Interviewer: The target is Acyl-coenzyme A thioesterase 13 from Bruchini.

Target sequence: MTLTVNHLMNTLKNSHKFDRVMKDIVLKVLKEGKCVAEMKVGEEHTNPIGGLHGGCSATLVDNISSYALLSHGKGAVASVSVDMHMTYIKGAKVGDTLKIEGRTMKVEKMLAFLEDEITNIETGHLLFKGSRTFFLSKL

Starting nanobody, numbered sequentially: DVQLQASGGGSVQAGGSLRLSCVASQNIVETAIMGWYRQVPGSQRERVALIRHIVNIYAGSVEGRFTISRDNAKNSIYLQMNNLKPEDSAVYYCRADFGGSYWGQGTQVTVSS

Computed backbone of the complex, before any changes:
């Protein structure tokens, strides 16, 4: 098995755009509608009171679920997010390592359904859940 | 509308290399799903490689031999094809998914024994 490898991580490190928030992400799995990544929380990821910014966790779900869908095969088409729902269960702080897992639950002709979880890798605690629906372009 | 222009095809002996290029008419390659597909006569087009943002995906038959890449400044993607086999002979098409699906003109790759 060959993971997708990562000249592309320099793209994030050099980005002046919003995707720079993911510069420390490490992709672990990308296949068959599943994407697993890890990221250590740094100070740049936090809100003013020192916890992981809810927008950062949403960005992780947004991107990881889209990579998961891309790897499904039937989902490797242009798509538009119809919705994204985040459930914030427990916070994270600087130094925590996040595990982000996105899974394609179903691909229909015009819609795809994805679910995501973010856990603290050291404690095993569930931190955030996400769900998404994509509208798919015709082939 | 997005227009795509593929080039770089040709004939090589088995074991050889070729590099395909695809130039988009709009500044989209950074954000679109970009990819290469190939088709032999009588068959459906098959996915060879895709790139989107920080990820790329390959068909199992080409993994380790082909590399997709992107140059945002030139609005282009590339397919570096190494250790070519006769089974890689096909017309290669680039594709962009950006608000819709767009195909380039094909470029012929012929690998002889």
């Amino acid at each position: 098995m060959t993971l997708t490898v990562n000249h592309l991580m320099n793209t994030l490190k050099n980005s002046h755009k919003f995707d720079r928030v993911m510069k420390d992400i490490v992709l672990k799995v990308l296949k068959e509608g599943k994407c697993v990544a890890e990221m250590k929380v740094g100070e740049e990821h936090t809100n003013p009171i020192g916890g992981l910014h809810g927008g950062c966790s949403a960005t992780l779900v947004d991107n990881i679920s889209s990579y998961a869908l891309l790897s499904h095969g039937k989902g490797a088409v242009a798509s538009v997010s119809v919705d994204m729902h985040m459930t914030y269960i427990k916070g994270a702080k600087v130094g925590d390592t996040l595990k982000i897992e996105g899974r394609t639950m179903k691909v229909e002709k015009m819609l795809a359904f994805l679910e995501d979880e973010i856990t603290n890798i050291e404690t095993g605690h569930l931190l955030f859940k996400g769900s998404r629906t994509f509208f798919l372009s015709k082939l | 509308d997005v227009q795509l222009q593929a080039s770089g095809g040709g004939s090589v002996q088995a074991g050889g290399s070729l590099r395909l290029s695809c130039v988009a008419s709009q500044n989209i390659v950074e954000t679109a799903i970009m990819g290469w597909y190939r088709q032999v006569p009588g068959s459906q087009r098959e996915r060879v490689a895709l790139i989107r943002h920080i990820v790329n995906i390959y068909a199992g038959s080409v993994e380790g031999r082909f590399t997709i890449s992107r140059d945002n400044a030139k609005n282009s993607i590339y397919l570096q094809m190494n250790n070519l086999k006769p089974e890689d002979s096909a017309v290669y098409y680039c594709r962009a998914d950006f608000g819709g699906s767009y195909w380039g003109q094909g470029t012929q790759v012929t690998v002889s024994s």

Designer: The structures are models, so every effect on binding is a prediction, not a measurement.

Interviewer: In the binder's CDR3, Phe98 grazes the target's Ala78. What does F98L do?

Designer: It scores level with the starting sequence, which remains the working design. Leucine skims Ala78 just as lightly, so the aromatic ring probably contributes little.

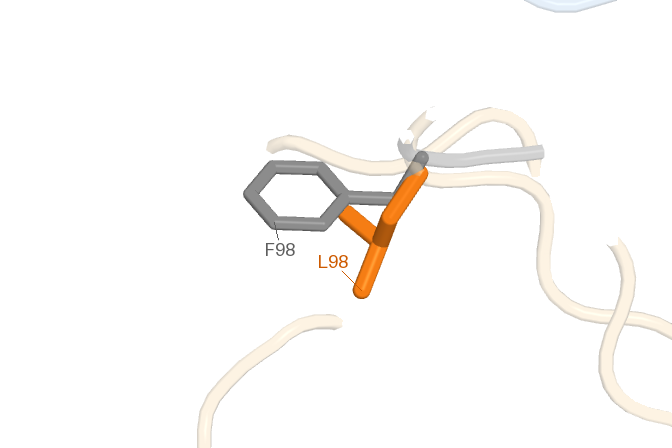
F98L, with no target residue near enough to draw; close-ups show old side chains gray, new ones orange and target residues blue. In every panel, a dashed line is a polar contact in that particular model; the description keeps to bonds found in a majority of the models.

Interviewer: In CDR2, Ile54 rests against the target's Leu12 and Tyr67. What about I54V?

Designer: It is predicted to diminish binding sharply, and no reliable pose emerges. Valine is one carbon shorter and may leave this hydrophobic patch underfilled.

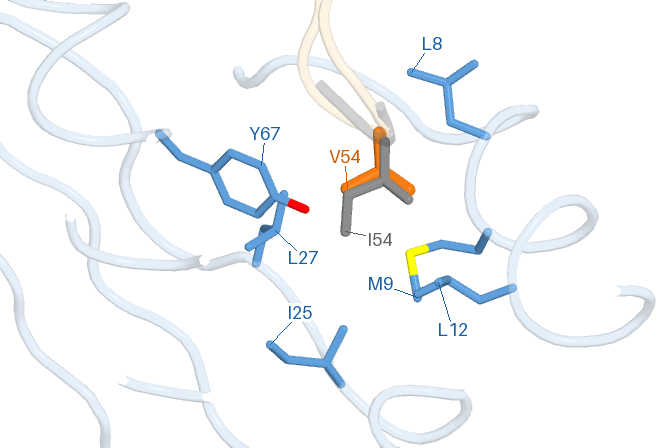
I54V overlaid on the earlier pose, near target Leu8, Leu12 and Tyr67.

Interviewer: R95H changes a CDR3 arginine that brushes the target's Val77 and Leu139.

Designer: That design scores far below the working design, with no dependable placement. Such faint contacts don't explain so large a loss.

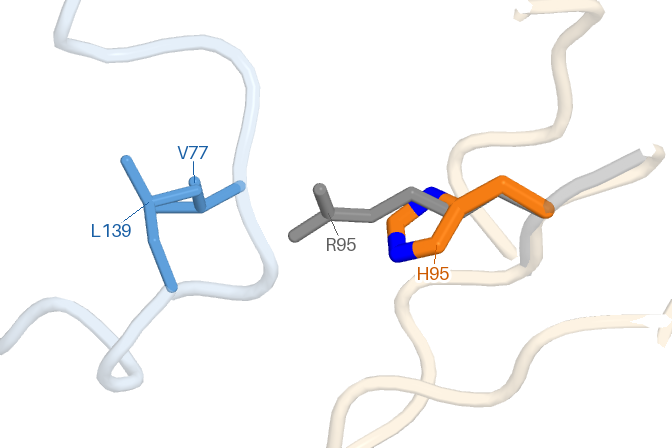
R95H on the earlier pose, beside target Val77 and Leu139.

Interviewer: Glu30 in CDR1 forms a salt bridge with the target's Lys17. How does E30R fare?

Designer: It is predicted to destabilize the complex severely, leaving the pose uncertain. Arginine would face another positive charge, probably turning attraction into repulsion.

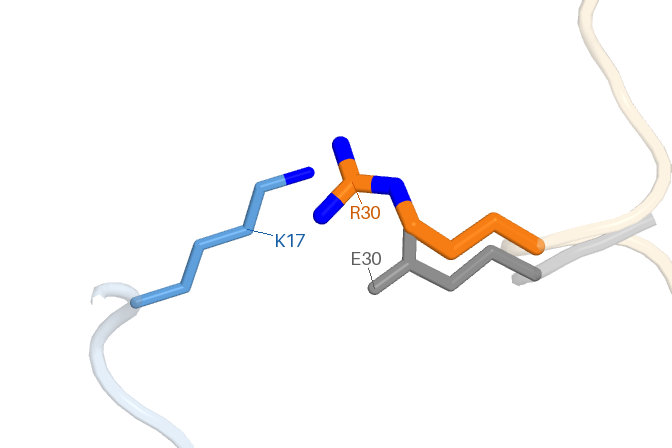
E30R on the earlier pose, with target Lys17.

Interviewer: Arg52 in CDR2 lightly touches the target's Ser66, Tyr67 and Leu70. And with R52T?

Designer: Predicted binding is greatly diminished, and the binder finds no convincing position. Threonine may lack the necessary reach, though the old contacts say little.

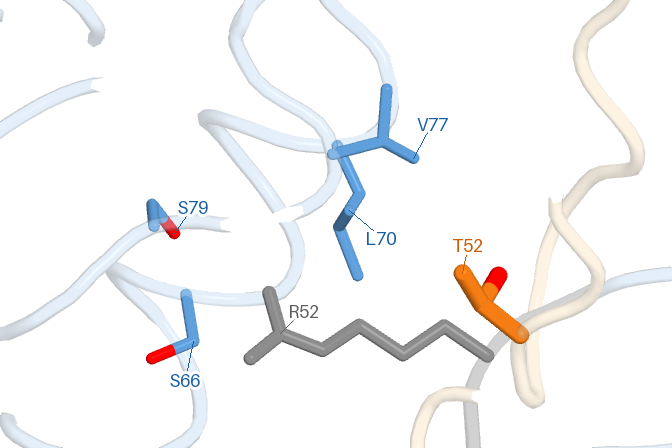
R52T with target Ser66, Leu70, Val77 and Ser79.

Interviewer: V55I adds a carbon where CDR2 meets the target's Leu30 and Tyr67.

Designer: It scores far below the working design and yields no trustworthy pose. Both side chains are hydrophobic, so I suspect the space is too tight for isoleucine.

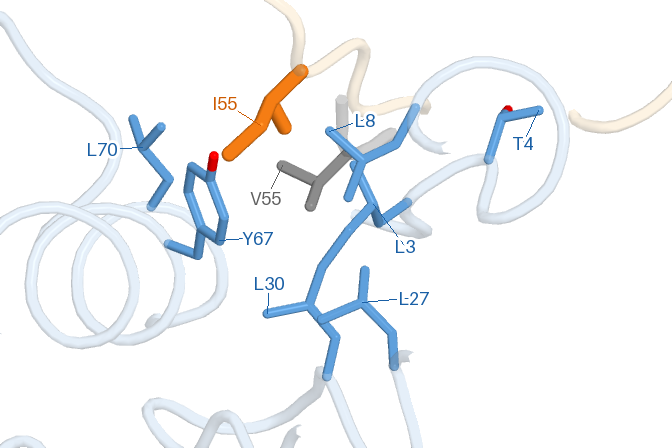
V55I among target Leu8, Leu27, Leu30 and Tyr67.

Interviewer: Asn56 in CDR2 skims the target's Thr4, Val5, Leu8 and Leu30. What happens with N56K?

Designer: The complex is predicted to be strongly destabilized, without a clear pose. A long, positive side chain may fit poorly against the start of this target helix.

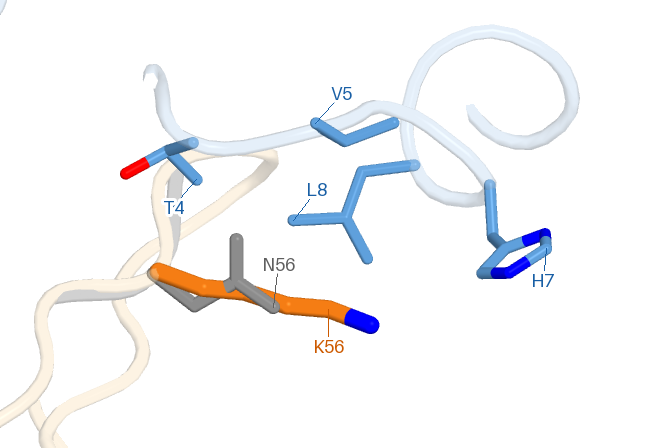
N56K on the earlier pose, near target Thr4, Val5, His7 and Leu8.

Interviewer: Ser101 in CDR3 just reaches the target's Ser137 and Lys138. What does S101G change?

Designer: Predicted binding is essentially unchanged, so the serine stays. Glycine makes no lasting contact, while the binder's Tyr37 and Arg95 settle against target Leu139, and its Leu50 against target Ala76. Those gains bring no net benefit.

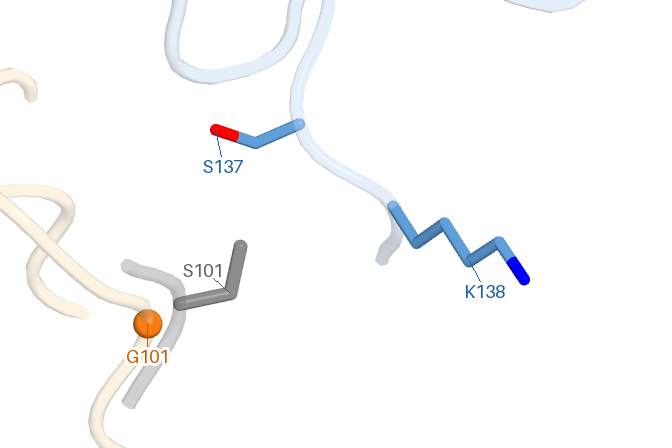
S101G beside target Ser137 and Lys138.

Interviewer: Ile33 in CDR1 leans on the target's Leu70. How about I33N?

Designer: This edit is predicted to diminish binding greatly, and the placement becomes unreliable. A polar amide is probably a poor partner for that leucine.

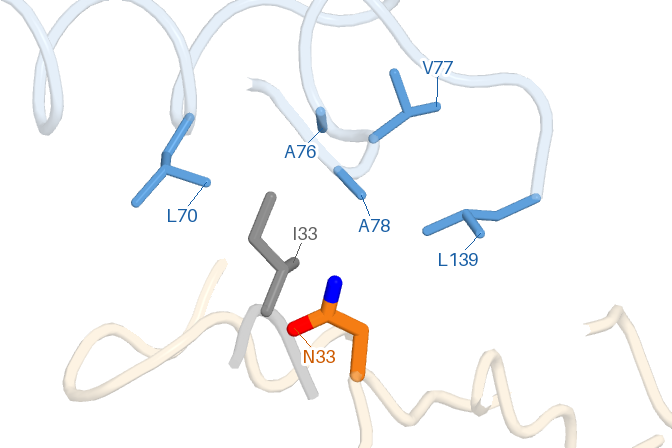
I33N with target Leu70, Ala76, Val77 and Ala78.

Interviewer: N56D returns to the CDR2 asparagine and its light contacts with target Thr4, Val5, Leu8 and Leu30.

Designer: It scores above the working design and takes its place. Asp56 hydrogen-bonds to the target's His7, packs against His7 and Leu8, and pairs its backbone with that of Thr4. A short, negative side chain plausibly suits the histidine and the helix's partly positive amino end, which would also account for the lysine result.

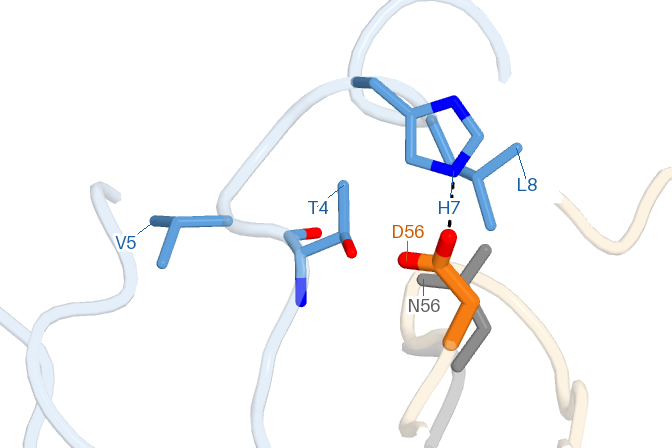
N56D with target Thr4, Val5, His7 and Leu8.

Interviewer: Tyr58 in CDR2 now lies against the target's Thr4 and shares a backbone hydrogen bond with its Thr2. What does Y58G do?

Designer: Against the new working design, it is predicted to destabilize the complex heavily, and no firm pose results. Glycine removes the ring's packing and may loosen the backbone.

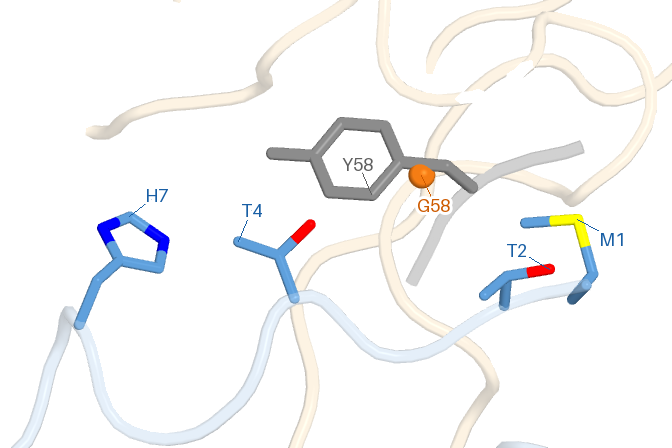
Y58G on the earlier pose, near target Met1, Thr2, Thr4 and His7.

Interviewer: And Y58P, replacing the same tyrosine beside target Thr2 and Thr4?

Designer: It also scores far below the working design, with no credible pose. Losing the ring may be the shared cause, and proline also restricts the backbone and lacks an amide hydrogen.

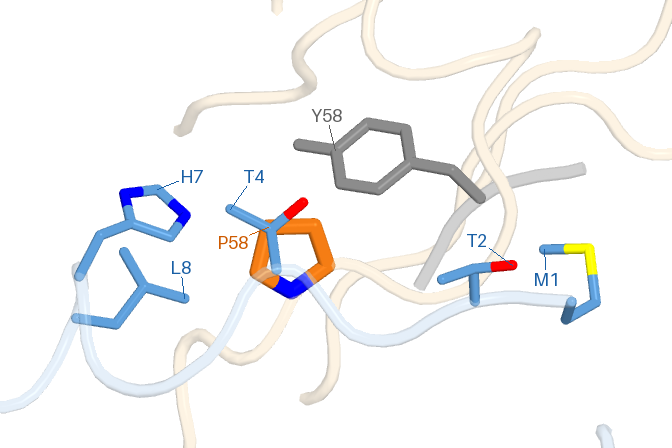
Y58P on the earlier pose, near target Thr2, Thr4, His7 and Leu8.

Interviewer: His53 in CDR2 sits against the target's Asp19 and hydrogen-bonds to both it and Tyr67. What about H53Q?

Designer: Binding is predicted to diminish steeply, with the pose left unresolved. Glutamine can hydrogen-bond too, but it may not reproduce the geometry of the rigid ring.

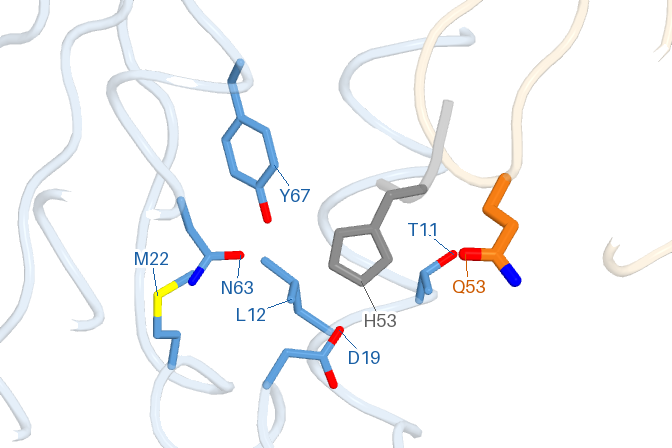
H53Q with target Leu12, Asp19, Asn63 and Tyr67.

Interviewer: I51Y alters a CDR2 isoleucine in contact with the target's Leu8.

Designer: The design scores far below the working one and has no well-defined placement. Tyrosine may be too bulky, either for the interface or for the loop itself.

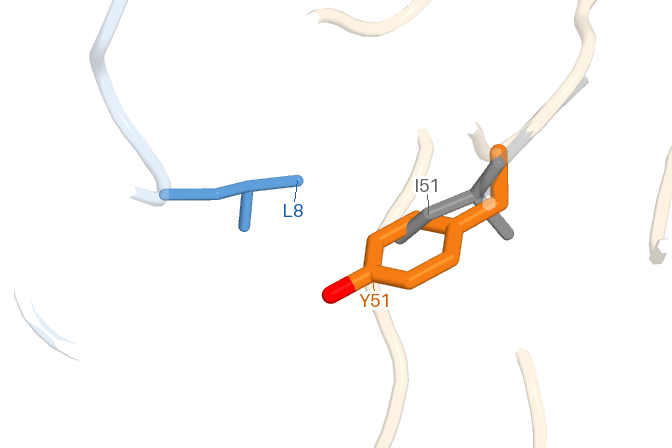
I51Y on the earlier pose, beside target Leu8.

Interviewer: Ile57 in CDR2 nestles against the target's Met1, Leu30 and Leu70. How does I57V fare?

Designer: It is predicted to boost binding, and it joins N56D in the working design. Val57 keeps target Leu30 and Leu70 and trades Met1 for Ser71. The binder's Tyr37 gains target Leu139, its His53 gains Leu12, and its Arg47 hydrogen-bonds to the Leu70 backbone, although its Asp56 loses Leu8. The smaller side chain may let the whole binder seat better.

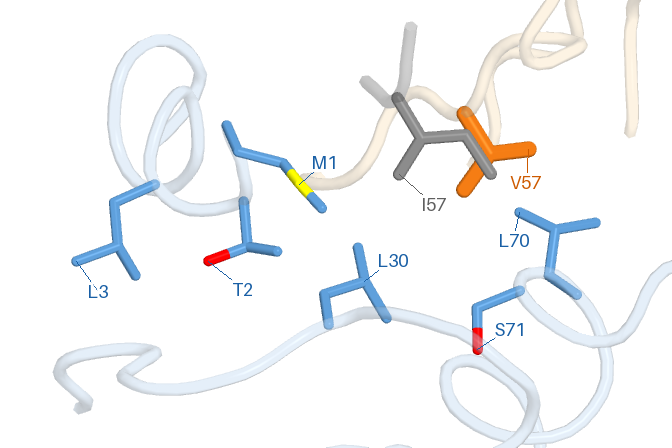
I57V with target Met1, Leu30, Leu70 and Ser71.

Interviewer: Asp97 in CDR3 rests on the target's Ala78. What follows from D97E?

Designer: The edit is predicted to stabilize the complex, so it is carried forward too. Glu97 packs against target Val77 and hydrogen-bonds to Ser137, while the binder's Arg95 also settles onto Val77. The extra methylene probably brings the carboxylate within reach of the serine.

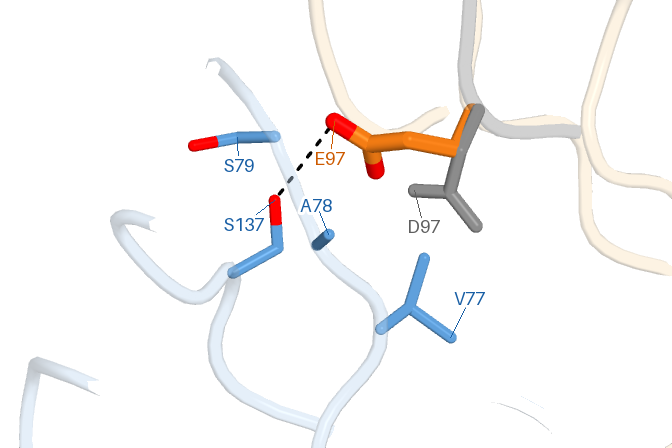
D97E with target Val77, Ala78, Ser79 and Ser137.

Interviewer: The binder's Tyr58 now contacts target Leu3. What does Y58L do?

Designer: It scores far below the working design, and its pose is uncertain. Taken with glycine and proline, this suggests the site needs tyrosine's ring or hydroxyl, beyond simple hydrophobic bulk.

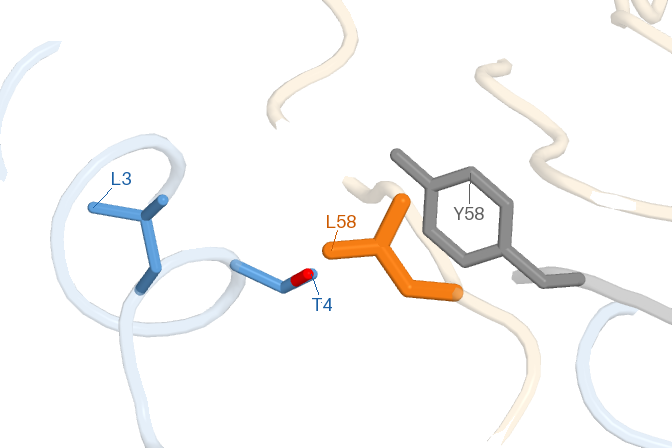
Y58L beside target Leu3 and Thr4.

Interviewer: E97K replaces the CDR3 glutamate that touches target Val77 and hydrogen-bonds to Ser137.

Designer: Predicted binding is drastically diminished, with no dependable pose. Lysine cannot accept that hydrogen bond, and its charge may be unwelcome near the target's Lys138 and the binder's Arg95.

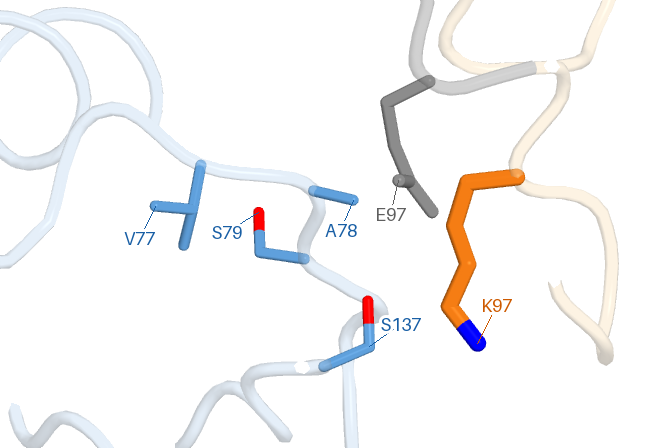
E97K with target Val77, Ala78, Ser79 and Ser137.

Interviewer: Which design comes out best overall?

Designer: The one carrying N56D/I57V/D97E. It scores far above the start, though its predicted interface is only moderately certain.

Final sequence: DVQLQASGGGSVQAGGSLRLSCVASQNIVETAIMGWYRQVPGSQRERVALIRHIVDVYAGSVEGRFTISRDNAKNSIYLQMNNLKPEDSAVYYCRAEFGGSYWGQGTQVTVSS

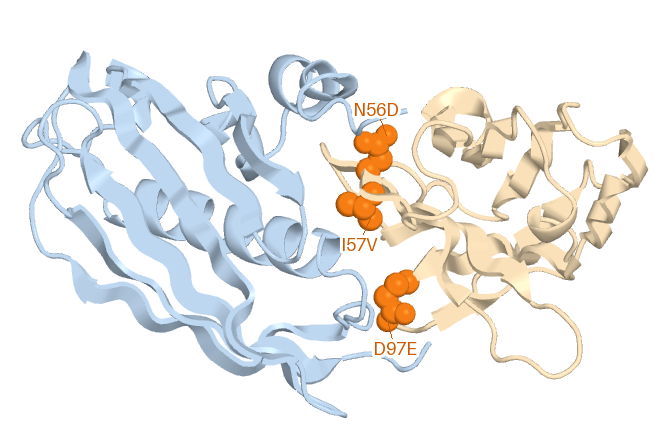
The final complex, with the target pale blue, the binder pale orange and the changed side chains as orange spheres.

Interviewer: What does this target want from a binder?

Designer: The predictions favor a closely fitted hydrophobic CDR2. The binder's Ile51, Ile54, Val55 and Val57 together cover the target's Leu8, Leu12, Leu30, Tyr67 and Leu70, with Ile33 from CDR1 also on Leu70. A single carbon matters: isoleucine is preferred at 54, and valine at 55 and 57. Tyr58 is best kept against the target's amino terminus.

Around that core, they favor specific polar pairings: binder His53 with target Asp19 and Tyr67, binder Asp56 with target His7, and binder Glu97 with target Ser137. The binder's Arg52 and Arg95 are worth keeping, and in the final model they hydrogen-bond to target Ser66 and the Lys138 backbone, respectively. So is its Glu30, although the salt bridge is not among the final contacts.

Binder positions 98 and 101 tolerate the edits tried. The predictions argue against positive charge at 30, 56 or 97, a polar amide at 33 or 53, a bulky ring at 51, and glycine, proline or leucine at 58.